# Side-chain changes in a nanobody designed against an AsnC/Lrp ligand binding domain

The target was an AsnC/Lrp ligand binding domain-containing transcription regulator from unclassified Acidobacteriota.

Target sequence: MVEAYIFVHIRPGWAKKIVRELAELEEVATVHGCWGRPDIIAFVKVADMKKLRELVLQRFHRVEGIESTDTHIVVEL

Starting nanobody, numbered sequentially: QVQLVESGGGLVQAGGSLRLSCAASGFTVSDRNMYWYRQAPGKEREWVAAIFSDGDDTEYADSVKGRFTISRDNAKNTVYLQMNSLKPEDTAVYYCYVYIGQRYWGQGTQVTVSA

The two are predicted to dock like this:
């Protein structure tokens, strides 16, 4: 199990649509629009690093209005 | 009420093919993004394929790309997963999935690929 926070930067005016589309992904445990930077933060759970890469590159970046993402992988301390 | 029923699973030798069906009721499959997931014994559920409501666009997990094809027949309100060149690591229960304000799963259909 790999957990990560994905910081999402979006085209202005697209937040509601993008939050809804990301929320339907089973791997997305929570997703919220934010004041400030980033525009959206999503908490995701995937089986491994390959699945994380797939989620970001094939699923998140396919969503219209997403301009960029930054992935912050959760570490156990 | 929303219901998804998978069928078409079975035992097949490596290199073989199967077609899975997901019969949907309570909504129109062309109005929603539809997804296949799978879960192997002792493993977490993983995404396999998606078909999007705004046309015929599809996406695939890297492990199945080029071998699996997701499609739908709107007249039958059914989503398909054509699985070719099957491998033992494709052995899993396959689930149909849709999100309509909440998550809906089918009961799953078992696919077993023998060496």
């Amino acid at each position: 199990m790999v957990e990560a926070y994905i910081f999402v930067h979006i085209r202005p005016g697209w937040a509601k649509k993008i939050v809804r589309e990301l929320a339907e992904l089973e791997e997305v445990a929570t997703v919220h629009g934010c004041w400030g930077r980033p525009d959206i933060i999503a908490f995701v759970k995937v089986a491994d690093m390959k699945k994380l890469r797939e989620l970001v590159l094939q699923r998140f970046h396919r969503v219209e209005g997403i301009e960029s993402t930054d992935t912050h992988i959760v570490v156990e301390l | 009420q929303v219901q998804l029923v998978e069928s078409g699973g079975g035992l097949v030798q490596a290199g073989g093919s199967l077609r899975l069906s997901c019969a949907a009721s309570g909504f129109t499959v062309s109005d929603r993004n539809m997804y296949w997931y799978r879960q192997a014994p002792g493993k977490e559920r993983e995404w396999v394929a998606a078909i999007f409501s705004d046309g015929d666009d599809t996406e695939y997990a890297d492990s199945v790309k080029g071998r699996f094809t997701i499609s739908r027949d709107n007249a039958k309100n059914t989503v398909y997963l054509q699985m070719n060149s099957l491998k033992p690591e494709d052995t899993a229960v396959y689930y149909c999935y849709v999100y309509i304000g909440q998550r809906y799963w089918g009961q799953g259909t078992q696919v077993t690929v023998s060496a």

All structures and binding changes reported here were computational predictions, not experimental observations.

## 1. Y99I

The starting design served as the initial reference. Its CDR3 residue Y99, which lay against target E24, was changed to isoleucine. This likely made the nanobody a looser binder. The candidate could not be placed reliably on the target, suggesting that a short, branched side chain was a poor substitute for the flat ring.

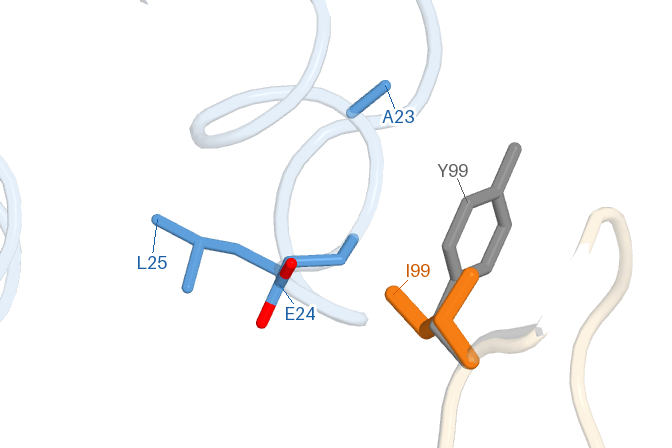
Y99I superposed on the reference pose near target A23, E24 and L25, with the old side chain gray, the new one orange and target residues blue. These views use one predicted model apiece and draw its polar contacts as dashes; a bond that most other predictions lack is treated as absent in the text.

## 2. F52Y and R103K

Binder F52 (CDR2) rested against target R62, while binder R103 (CDR3) contacted target E26 and hydrogen-bonded to the backbone of E26 and V28. In the prediction, F52Y with R103K looked like a step backward. The binding mode was uncertain, and neither conservative change could be singled out.

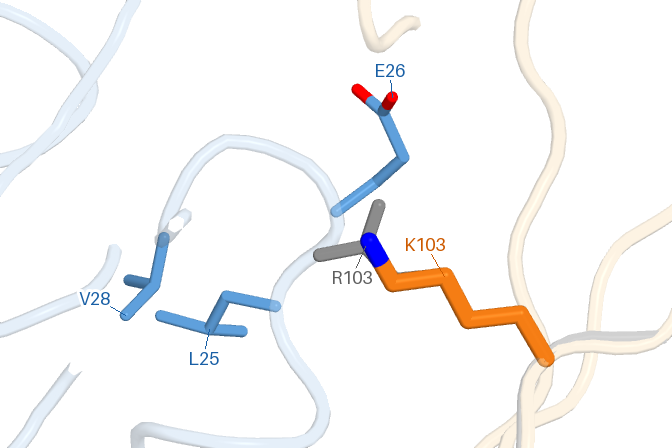
R103K superposed on the reference pose near target L25, E26 and V28.

## 3. E59G

Binder E59 (CDR2), which leaned on target R62, was changed to glycine. With E59G, affinity was expected to fall. No dependable pose emerged. Removing the side chain may have cost contact surface and made the backbone more flexible.

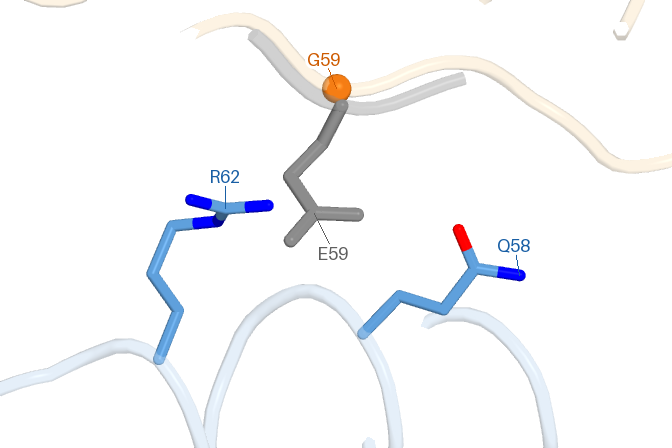
E59G with target Q58 and R62.

## 4. D57K and Y99W

Binder D57 (CDR2) formed a salt bridge with target R62, and binder Y99 touched target E24. The D57K/Y99W candidate's predicted binding was judged worse than the reference's, and its position remained unresolved. Lysine may have repelled R62, or tryptophan may have fitted poorly.

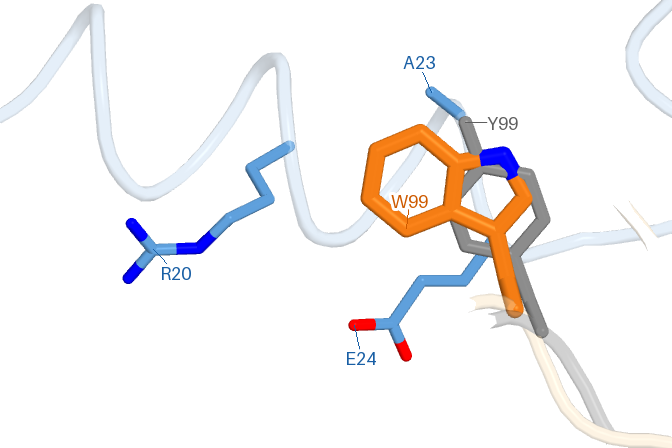
Y99W with target R20, A23 and E24.

## 5. F52Y and D57S

Both binder residues engaged target R62, F52 through packing and D57 through a salt bridge. F52Y with D57S likely made a tighter binder, and this candidate became the reference. Y52 still lay against R62, and S57 hydrogen-bonded to it. An aromatic ring and a small polar partner apparently suited the arginine, although their contributions were not separated.

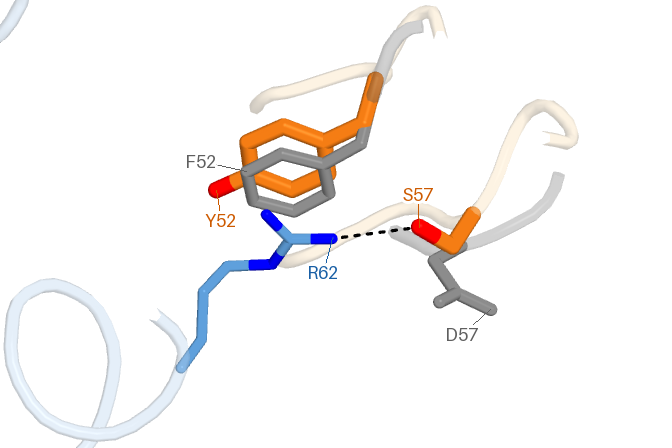
D57S and F52Y with target R62.

## 6. E59L

In the new reference, binder E59 both packed against target R62 and formed a salt bridge with it. The E59L candidate looked like an improvement in the model and was carried forward. Leucine settled against target Q58 and R59 instead. Covering the nonpolar stems of these helical residues may have outweighed the ion pair, which must compete with water.

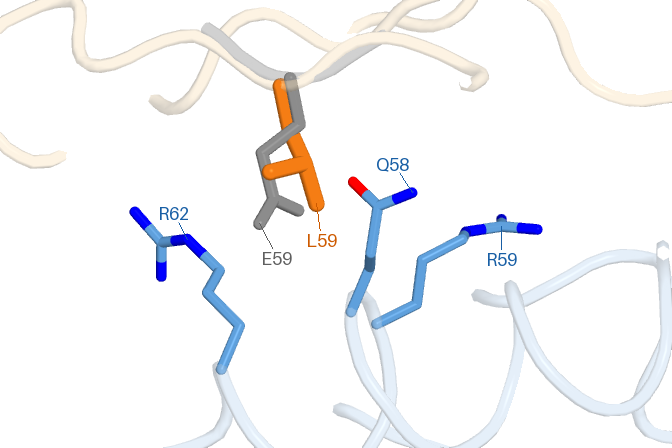
E59L with target Q58, R59 and R62.

## 7. S57R and L59R

Binder S57 hydrogen-bonded to target R62, and binder L59 covered target Q58 and R59. With both changed to arginine, affinity was expected to fall sharply. Binder R57 found no lasting partner, while binder R59 only grazed target Q58 and R62. The added positive charges were plausibly repelled by the target's arginines.

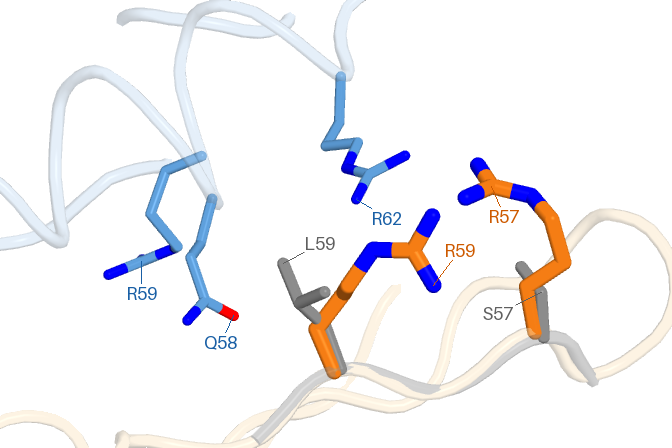
L59R and S57R with target Q58, R59 and R62.

## 8. Y52Q and Y99V

Binder Y52 lay against target R62, and binder Y99 against target A23 and E24. Computed binding of the Y52Q/Y99V candidate was judged far worse, and no reliable complex was obtained. Each change removed an aromatic face, so either could have been responsible.

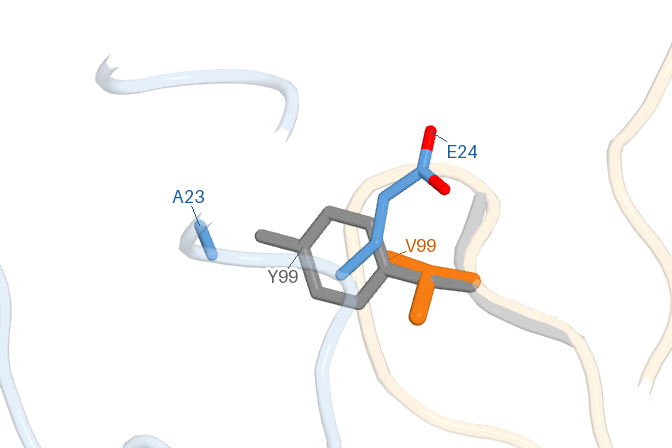
Y99V superposed on the reference pose near target A23 and E24.

## 9. L59I and Y97W

Binder L59 contacted target Q58 and R59. Binder Y97 (CDR3) hydrogen-bonded to the backbone of target E24 and rested on E26. L59I with Y97W likely made a much looser binder. The pose was uncertain, so the effects of altered branching and a larger ring could not be distinguished.

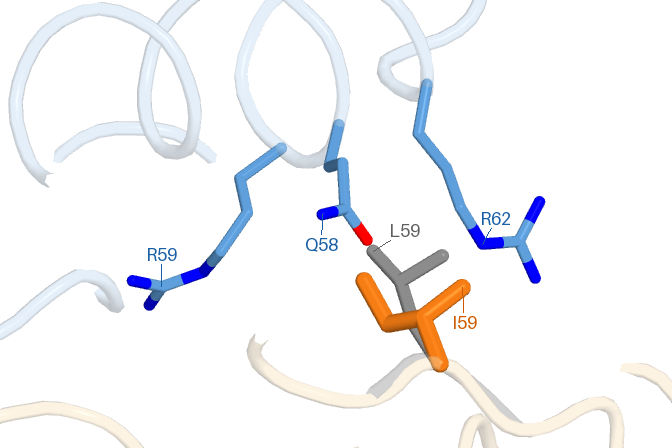
L59I with target Q58, R59 and R62.

## 10. R103K

Binder R103 hydrogen-bonded to the backbone of target L25, E26 and V28 and packed against E26. On its own, R103K looked essentially neutral in the prediction, and the reference was retained. Lysine kept the bonds to E26 and V28 but not the other contacts, and binder Y37 lost its bond to the E26 backbone. A positively charged donor facing the loop's carbonyls seemed sufficient.

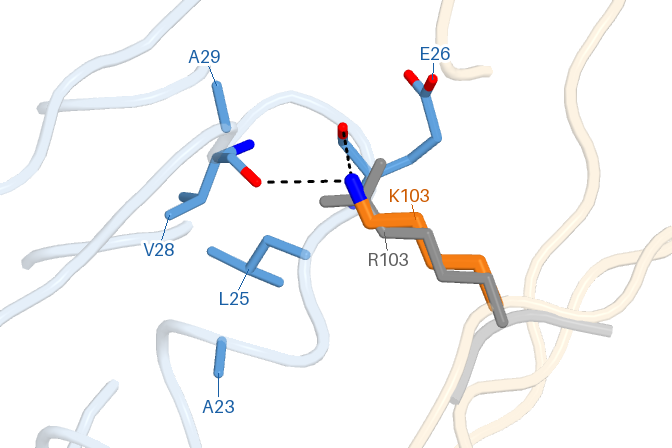
R103K with target A23, L25, E26, V28 and A29.

## 11. Y35F

Binder Y35 (CDR1) hydrogen-bonded to target E24 and sat against L25. With Y35F, affinity was expected to hold steady, and the change was not adopted. Phenylalanine preserved the L25 contact without the hydrogen bond, suggesting that the hydroxyl was dispensable. Binder R103 also traded its bond to the L25 backbone for a salt bridge with target E26.

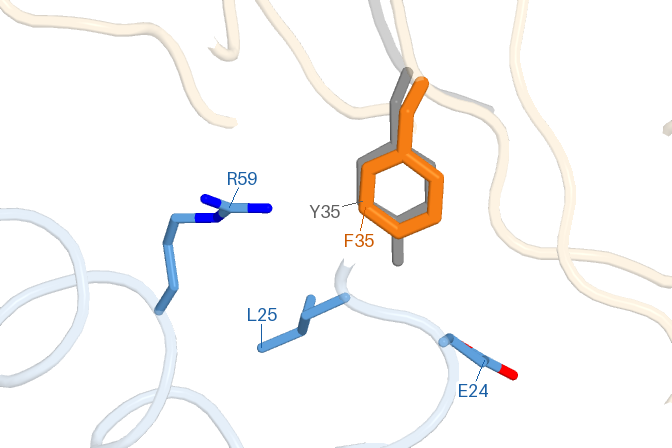
Y35F with target E24, L25 and R59.

## 12. Y35F and Y99M

Binder Y35 engaged target E24 and L25, while binder Y99 covered target A23 and E24. The Y35F/Y99M candidate's predicted binding was judged far worse, with no well-defined pose. Because Y35F alone had been tolerated, the likelier cause was Y99M, which replaced a rigid ring with a flexible chain.

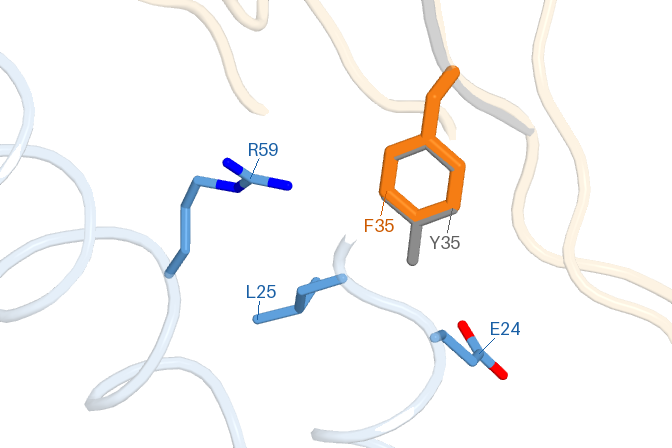
Y35F superposed on the reference pose near target E24, L25 and R59.

## 13. Y97W

Binder Y97, which bonded to the target E24 backbone and lay against E26, was changed to tryptophan. This likely made a much looser binder. W97 retained both interactions, so the contacts did not explain the loss. The change may nevertheless have accounted for the result of candidate 9.

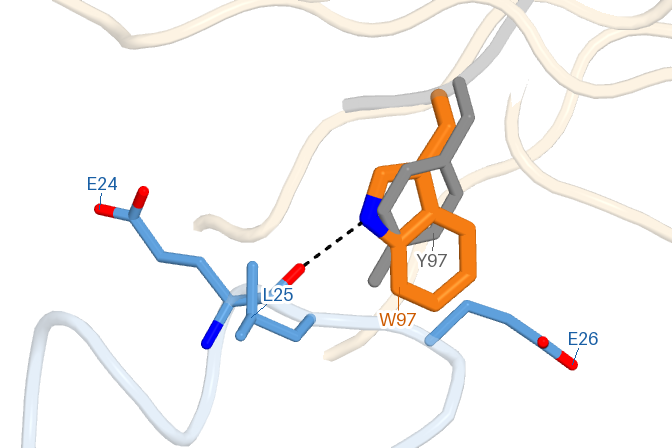
Y97W with target E24, L25 and E26.

## 14. Q102R

Binder Q102 (CDR3) had no persistent contact with the target. In the model, Q102R appeared to make little difference, and the reference stood. Arginine also failed to engage the target, so its charge presumably found no partner.

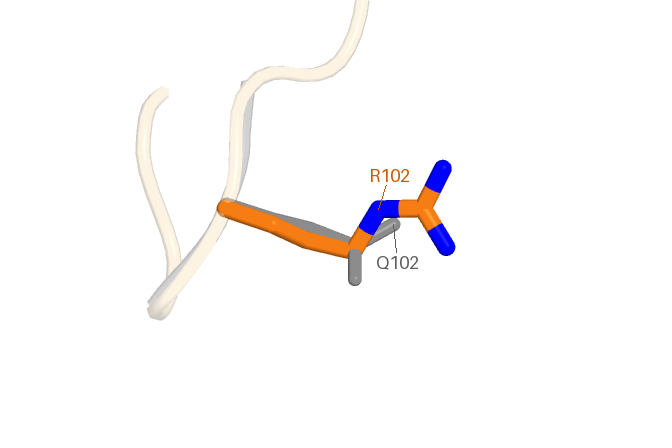
Q102R, with no target residue close enough to be drawn.

## 15. L59V and Y99H

Binder L59 rested on target Q58 and R59, and binder Y99 on target A23 and E24. With L59V and Y99H, affinity was expected to fall. Valine merely brushed Q58, and histidine reached E24 but not A23. Binder R103 again exchanged its target L25 backbone bond for a salt bridge with E26. Reduced coverage by either smaller side chain could have explained the decline.

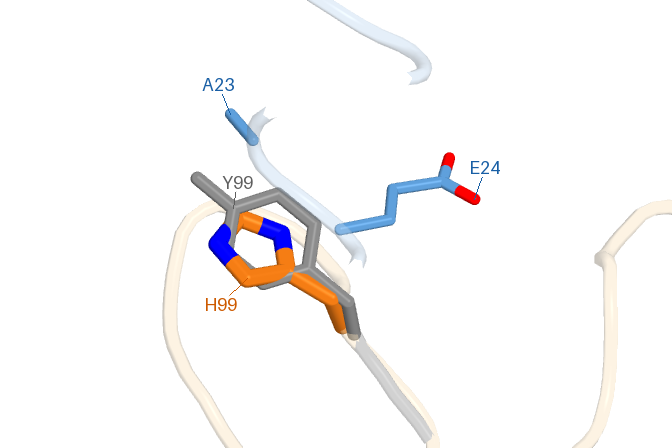
Y99H with target A23 and E24.

## 16. Y35F and R103K

Binder Y35 contacted target E24 and L25, while binder R103 bonded to the backbone of target L25, E26 and V28 and leaned on E26. Computed binding of the Y35F/R103K candidate was judged better, and it became the reference. F35 kept the L25 packing, and K103 the E26 and V28 backbone bonds. Each change had been neutral alone, and the contacts did not explain their joint benefit.

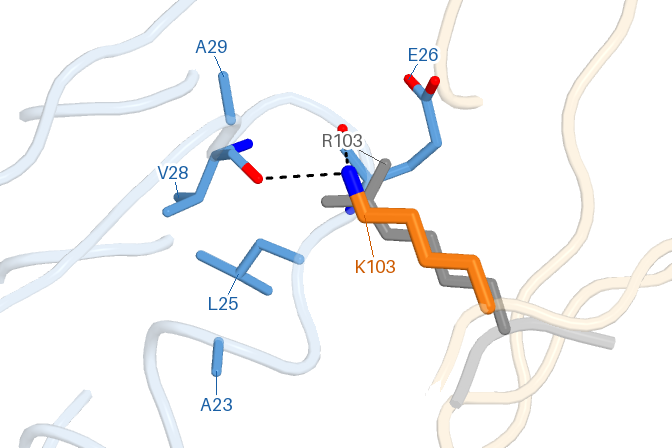
R103K with target A23, L25, E26, V28 and A29.

## 17. Y97L and Y99W

Binder Y97 bonded to the target E24 backbone and touched E26, and binder Y99 lay over target A23 and E24. Y97L with Y99W likely made a far looser binder, whose placement was unreliable. Leucine could not supply the hydrogen bond, and tryptophan added bulk, but neither effect was isolated.

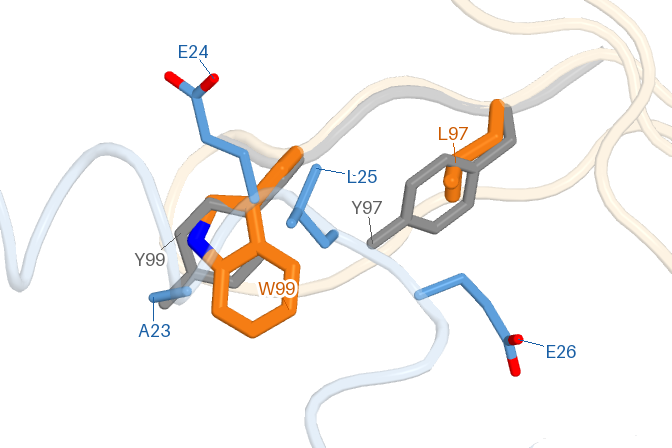
Y99W and Y97L superposed on the reference pose near target A23, E24, L25 and E26.

## 18. Y97T

Binder Y97, still engaging the target E24 backbone and E26, was changed to threonine. In the prediction, this looked like a large step backward, and no trustworthy pose was found. Threonine offered a hydroxyl on a much shorter side chain. Together with Y97W, this suggested that the site favored tyrosine's particular reach and shape.

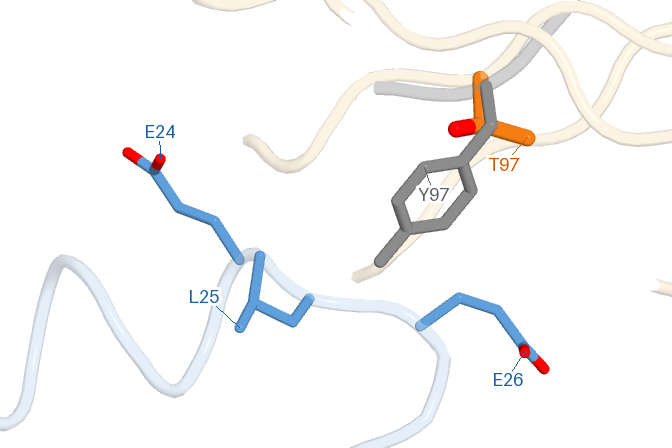
Y97T superposed on the reference pose near target E24, L25 and E26.

## 19. F35N and K103L

Binder F35 sat against target L25, and binder K103 bonded to the backbone of target E26 and V28. With F35N and K103L, affinity was expected to fall steeply. The complex was poorly defined. Asparagine put a polar group at a hydrophobic contact, and leucine removed a charged donor; either could have contributed.

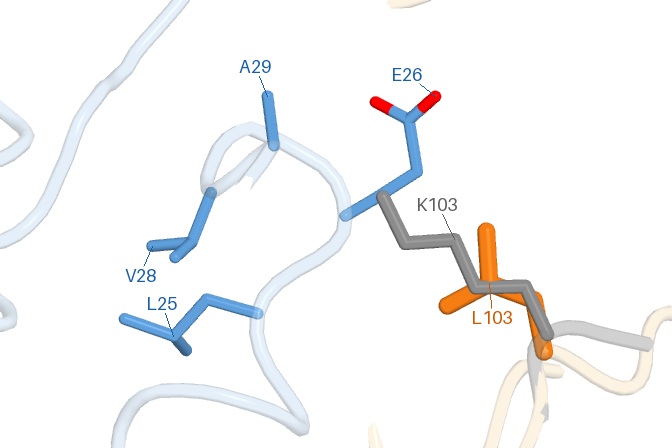
K103L with target L25, E26, V28 and A29.

## Final design and target preferences

Candidate 16 was the best overall, carrying Y35F, F52Y, D57S, E59L and R103K. It was predicted to bind far better than the starting design, with a confidently modelled interface.

Final sequence: QVQLVESGGGLVQAGGSLRLSCAASGFTVSDRNMFWYRQAPGKEREWVAAIYSDGDSTLYADSVKGRFTISRDNAKNTVYLQMNSLKPEDTAVYYCYVYIGQKYWGQGTQVTVSA

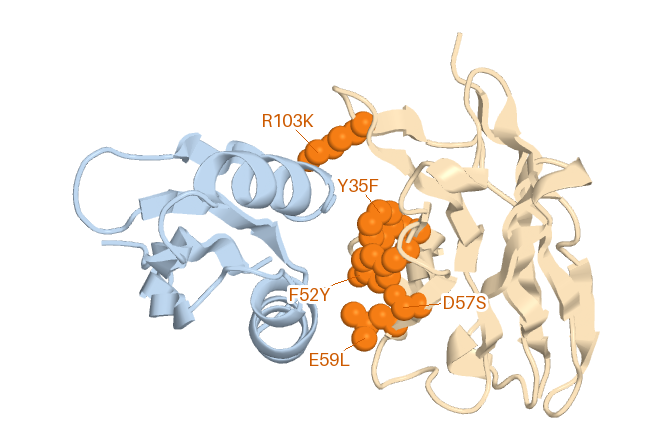
The final complex, with the target pale blue, the binder pale orange and side chains that differ from the start shown as orange spheres.

Along target A23 to V28, the predictions favored aromatic packing and hydrogen bonds to the backbone. The binder did best with tyrosine at 97 and 99, as every candidate replacing either fared worse. Phenylalanine at 35, against target L25, was favored in combination with lysine at 103, which bonded to the target E26 and V28 backbone.

At the target helix bearing Q58, R59 and R62, the predictions favored leucine at binder position 59 for nonpolar coverage, and tyrosine at 52 paired with serine at 57 around R62. Binder D54 also formed a salt bridge with that arginine in the final model.

Other contacts were never varied, so their importance remained untested. They included binder N33 with target E24, binder Y37 with target E26, E27 and R59, and binder W105 with target E26. Binder E46 also paired with target K51, and binder W47 lay against target E54 and R59.

The predictions argued against positive charge at binder positions 57 and 59, glycine or β-branched residues at 59, and loss of the ring at 35 or 52 or of the charged donor at 103. Most of these cautions rested on paired changes and were less certain than the preference for tyrosine at 97 and 99.